Edits to a nanobody designed against an NLI interacting factor-like phosphatase

The target was an NLI interacting factor-like phosphatase from Micromonosporaceae.

Target sequence: MTALPPIWLLDVDGVLNVTSPAWGGVPDRHQVWSAADSYAYRFCWAPGLIDRIHDLHRDGVVEVVWCTTWCAEADLLERLWALPALRRAFTAPFRDAEASAAKLAAARQVLADGRRLVWTDDLEVPTGGPVYDELTAHGRALLIRPATSHGLRRRHLNEIEIFARNPSTGDA

Starting nanobody, numbered sequentially along the chain: QLQLVESGGGLVQAGGSMRLSCAASRNIANYFAGWHRQAPGKQRELVAKIEGSSTNYADSVKGRFTISRDNTKNTVYLQMNSLKVEDTAVYYCAAGPTGSKFRYWGQGTQVTVSS

All structures and changes in binding described here were computed, not measured.

(1) Editing Ser100 to Tyr in CDR3 was predicted to improve binding. Serine had rested against target Asp13, whereas the larger ring also reached Gly14, Asn17, Val18 and Thr148, hydrogen bonding to the Thr148 backbone. Fuller coverage of these loops probably outweighed a lost salt bridge between binder Arg44 and target Asp96. This variant became the template for further edits.

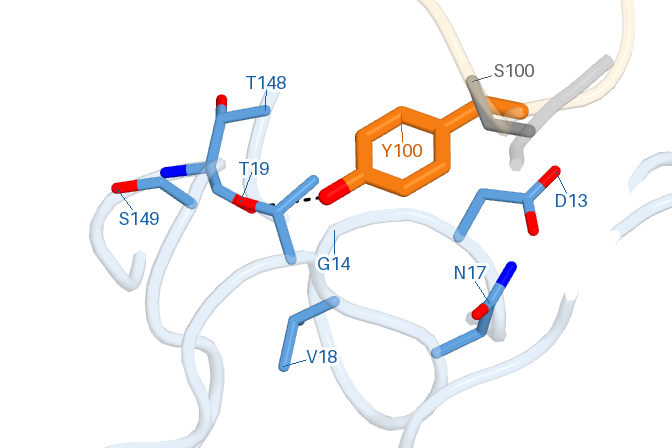
Ser100 (gray) to Tyr (orange), with target residues including Asp13, Val18 and Thr148 in blue. Only one of the repeated predictions is pictured each time, with dashes for its possible hydrogen bonds; the text goes by what most predictions agree on, which may be fewer bonds.

(2) Phe32 to Leu in CDR1 and Lys49 to Tyr in CDR2 together gave a better predicted binder. Leu32 lay against target Tyr39, where phenylalanine had made no lasting contact, and position 49 touched the same ring before and after. Binder Arg44 also paired with target Asp37, and binder Leu46 met target Ser38. A snugger fit around Tyr39 may have helped, although the edits were not separated. Both were kept.

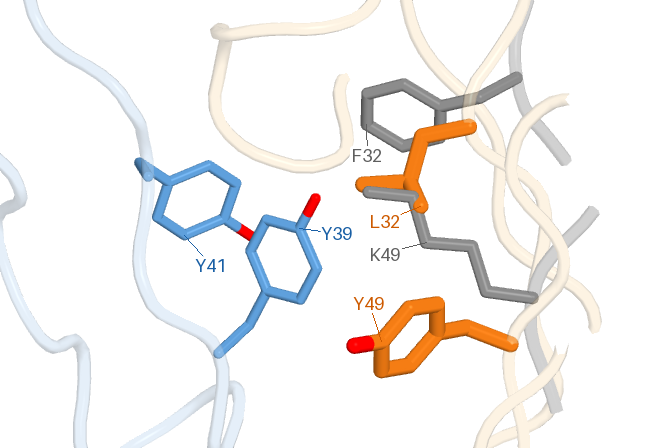
Phe32 to Leu and Lys49 to Tyr, with target Tyr39 and Tyr41.

(3) Tyr104 to Pro in CDR3 was predicted to be harmless but of no benefit. Tyrosine had only grazed target Asp96 and Leu123, and proline grazed Asp96 alone. Neighboring binder Arg103 traded its salt bridge to target Asp122 for one to Glu124, among other shifts that may have balanced out. The template retained Tyr104.

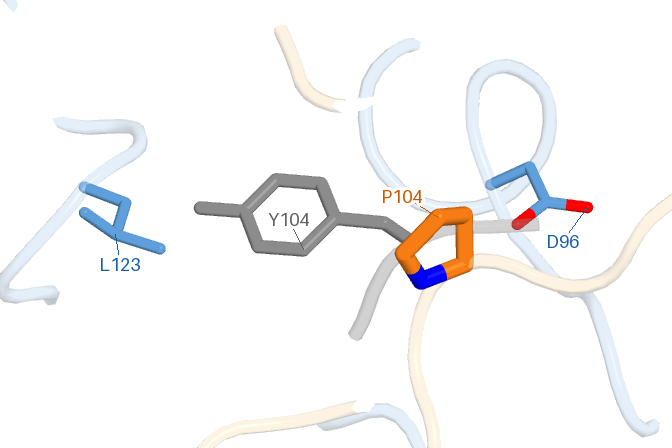
Tyr104 to Pro, with target Asp96 and Leu123.

(4) A variant combining Tyr49 to Val with Lys101 to Arg in CDR3 was predicted to bind better. Valine maintained the contact with target Tyr39. Arginine preserved all of lysine's interactions with the target: salt bridges to Asp37 and Glu73, a hydrogen bond to Ser34, a main-chain hydrogen bond to Asp13, and packing against Tyr41, Thr69 and Trp70. It added a hydrogen bond to the Thr69 backbone, but the gain could not be assigned to either edit. Both entered the template.

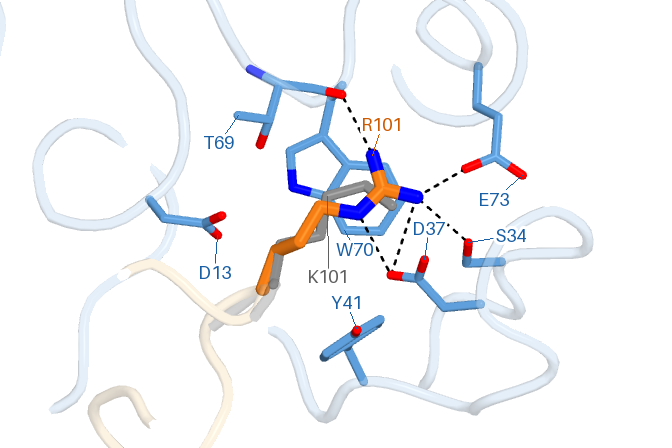
Lys101 to Arg, with target residues including Asp37, Thr69 and Glu73.

(5) Tyr100 to Leu was predicted to be helpful. Leucine stayed against target Asp13 and Val18 but gave up tyrosine's wider contacts, including hydrogen bonds to the Thr19 and Thr148 backbones. Elsewhere, binder Leu32 reached target Tyr41. A compact hydrophobic side chain may have fitted these loops more easily, though the contacts did not clearly explain the gain. Leu100 was carried forward.

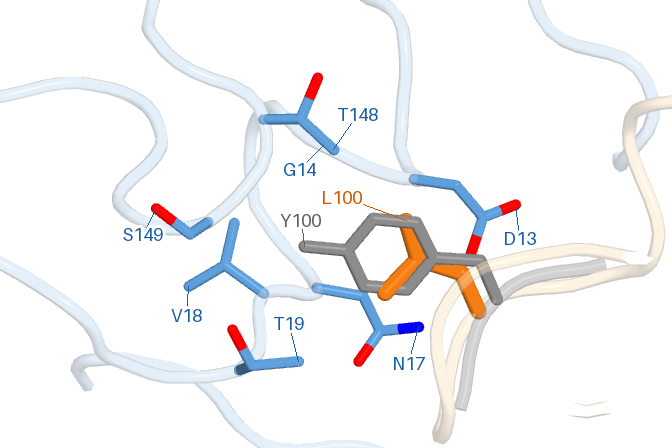
Tyr100 to Leu, with target residues including Asp13, Val18, Thr19 and Thr148.

(6) Arg101 to Leu was predicted to impair binding severely. Leucine lay against target Asp13, Tyr41 and Trp70, but the salt bridges to Asp37 and Glu73 disappeared, along with every hydrogen bond at this position. Hydrophobic contact apparently could not replace a positive charge between two carboxylates. The edit was discarded.

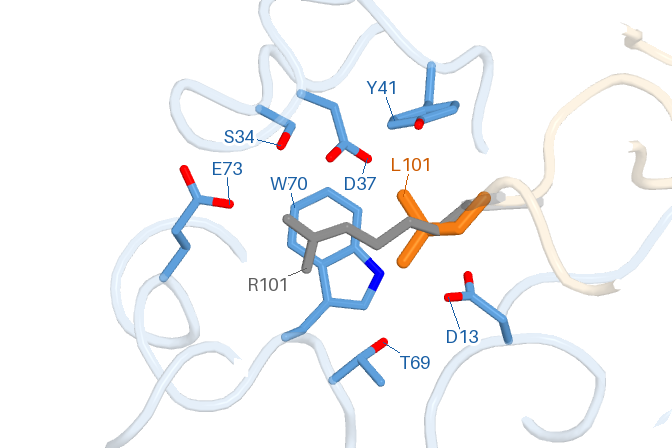
Arg101 to Leu, with target residues including Asp37, Tyr41, Trp70 and Glu73.

(7) Asn56 to Phe in CDR2, paired with Leu100 to Arg, produced a much poorer predicted binder. Phenylalanine settled against target Tyr39, which asparagine had only brushed. Arg100 kept contact with target Asp13 but left Val18 for Thr148, bonding to its backbone. Losing the hydrophobic contact with Val18 may have been costly, but either edit could have been responsible. Neither was retained.

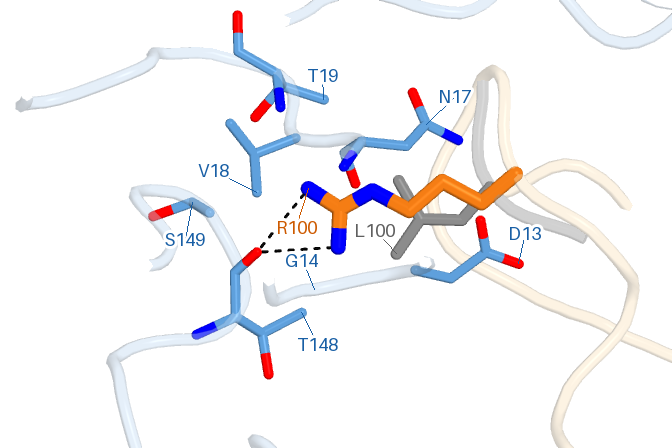
Leu100 to Arg, with target residues including Asp13, Val18 and Thr148.

(8) Glu51 to Lys in CDR2 was predicted to be harmful. Glutamate had formed a hydrogen bond to Tyr39 and a salt bridge to Arg42, both on target strands, while lysine scarcely reached Tyr39. The reversal removed both interactions and presumably set a positive charge unfavorably near Arg42. The template kept Glu51.

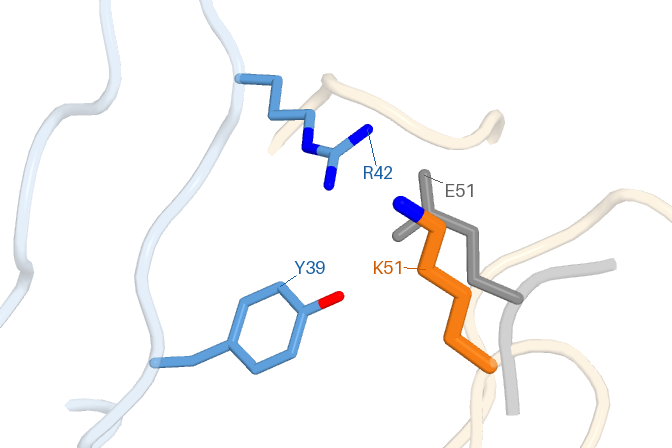
Glu51 to Lys, with target Tyr39 and Arg42.

(9) With Arg101 to Ser, the nanobody was predicted to bind worse. Serine kept the main-chain bond to target Asp13, added a side-chain bond to it and still touched Tyr41. Short and uncharged, it lost the links to target Ser34, Asp37, Thr69, Trp70 and Glu73, which probably accounted for the decline. The template was unchanged.

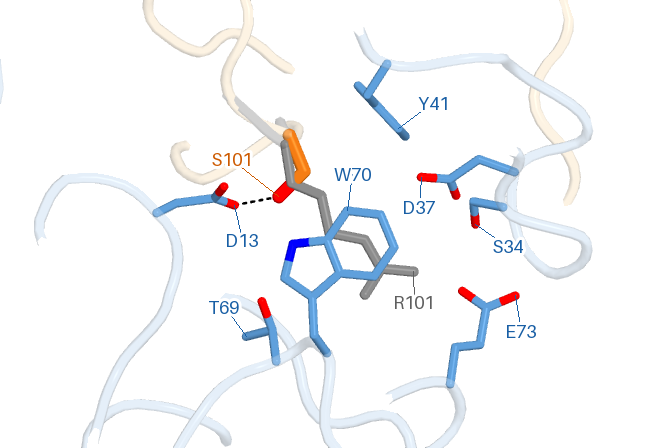
Arg101 to Ser, with target residues including Asp13, Asp37, Tyr41 and Glu73.

(10) Gly96 to Ser in CDR3 was predicted to improve binding. Neither residue made persistent contact with the target, although binder Glu51 gained packing against target Arg42. Serine allows fewer backbone conformations than glycine and may have steadied the loop, but no direct contact explained the result. Ser96 joined the template.

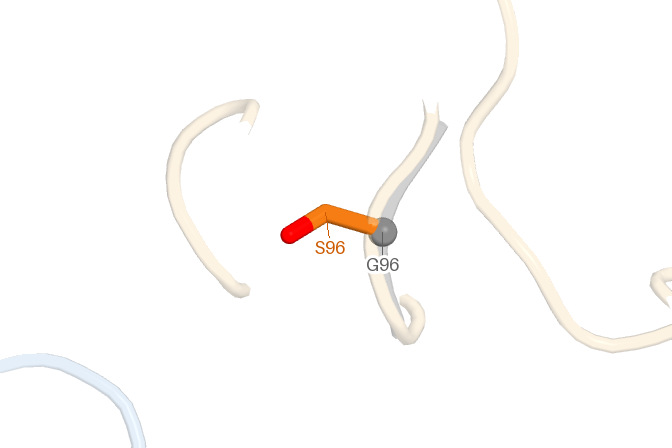
Gly96 to Ser, with no target residue near enough to be drawn.

(11) Val49 to Lys, together with Thr98 to Gly in CDR3, was predicted to be very harmful. Lysine still touched target Tyr39 and added a hydrogen bond to the Ser38 backbone. Threonine had skimmed target Thr19 and Arg42, and glycine skimmed only Thr19. Packing was lost between binder Glu51 and target Arg42, and between binder Phe102 and target Tyr41. A looser loop or a poorly accommodated charge could have been the cause. Both edits were dropped.

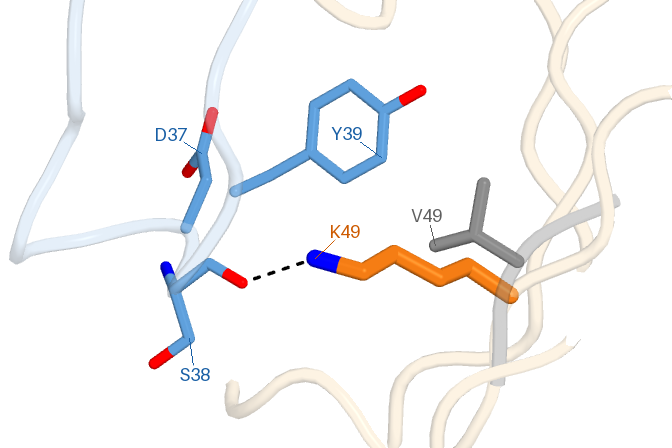
Val49 to Lys, with target Asp37, Ser38 and Tyr39.

(12) Arg101 to Pro yielded a poorer predicted binder. Proline sat against target Asp13, Tyr41 and Trp70 but, having neither a charge nor a backbone NH, reproduced none of arginine's salt bridges or hydrogen bonds. That loss was the likely cause, and Arg101 stayed.

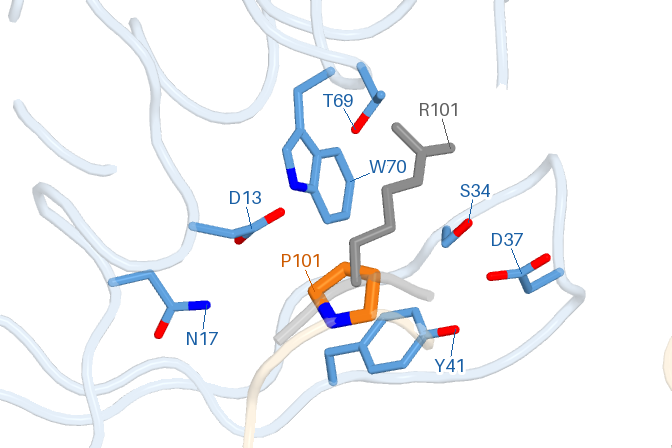
Arg101 to Pro, with target residues including Asp13, Tyr41 and Trp70.

(13) The variant carrying Glu51 to Tyr and, in CDR3, Arg103 to Val was predicted to bind far worse. Neither new residue held a stable contact. Position 51 lost target Tyr39 and Arg42, while position 103 lost a salt bridge to target Asp122, packing against Leu123 and a hydrogen bond to the Asp13 backbone. Main-chain bonds from binder Gly99 and Arg101 to the target also vanished. Removing two charge pairs probably did the damage, in unknown proportions, and neither edit was kept.

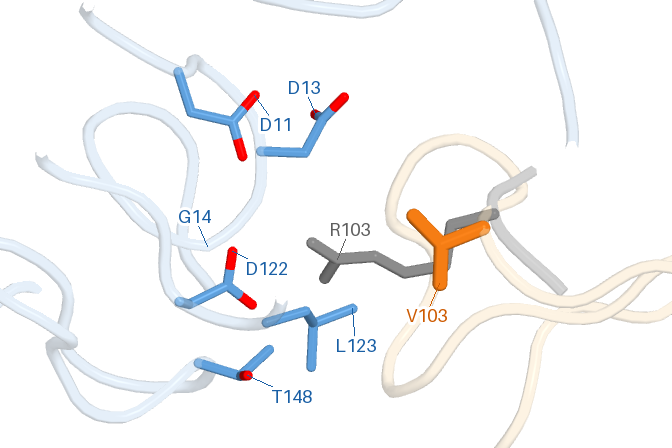
Arg103 to Val, with target residues including Asp13, Asp122 and Leu123.

(14) Glu51 to Phe, combined with Phe102 to Tyr in CDR3, was predicted to impair binding greatly. Phe51 lay against target Arg42 but could supply neither the salt bridge nor the hydrogen bond to Tyr39. Tyr102 made only glancing contact with target Tyr41, against which phenylalanine had packed. Either loss could have contributed, and the template stood.

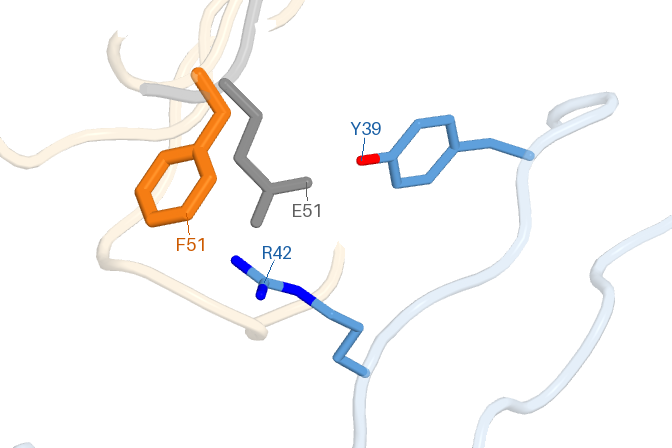
Glu51 to Phe, with target Tyr39 and Arg42.

(15) Arg101 to Lys left predicted binding about the same. Lysine lost the salt bridge to target Glu73 and the bond to the Thr69 backbone, but kept the Asp37 salt bridge, the bonds to Asp13 and Ser34, and the aromatic contacts. A long cationic side chain thus seemed sufficient, hinting that Val49 had mattered in variant 4, albeit in a different background. The template kept arginine.

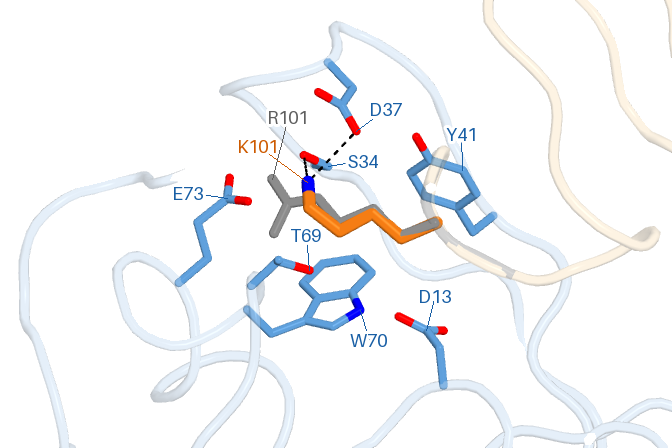
Arg101 to Lys, with target residues including Ser34, Asp37, Thr69 and Glu73.

The best design was variant 10, which had a confidently modelled interface and was predicted to bind far better than the starting nanobody. Its net edits were Phe32 to Leu, Lys49 to Val, Gly96 to Ser, Ser100 to Leu and Lys101 to Arg.

Final sequence: QLQLVESGGGLVQAGGSMRLSCAASRNIANYLAGWHRQAPGKQRELVAVIEGSSTNYADSVKGRFTISRDNTKNTVYLQMNSLKVEDTAVYYCAASPTGLRFRYWGQGTQVTVSS

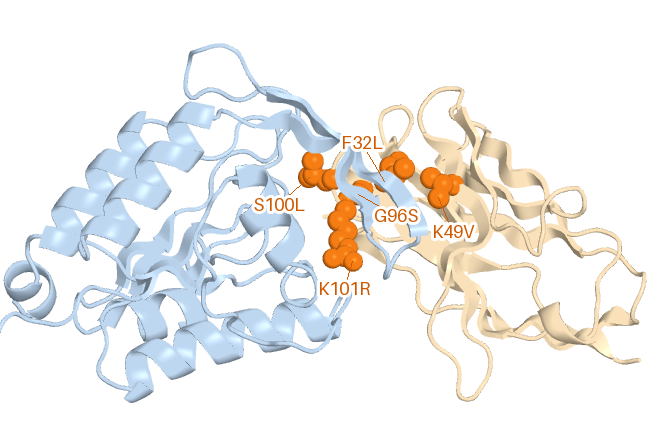
The final complex, with the target pale blue, the binder pale orange and side chains that differ from the start as orange spheres.

Against this target, the predictions favored matched charges flanked by hydrophobic packing. Binder position 101 called for arginine or lysine, lying against target Tyr41 and Trp70 and pairing with Asp37, and position 51 for glutamate facing target Arg42 and Tyr39. At binder position 100, beside target Asp13, leucine was preferred to tyrosine and tyrosine to serine, while at position 96 serine was preferred to glycine. Paired edits gave less direct support for binder Leu32, Val49 and Phe102 around target Tyr39 and Tyr41, and for binder Arg103 opposite target Asp122. The predictions disfavored uncharged residues at 101 and charge reversal at 51, as well as the combinations that placed an aromatic ring at 51, phenylalanine at 56 with arginine at 100, or lysine at 49 with glycine at 98.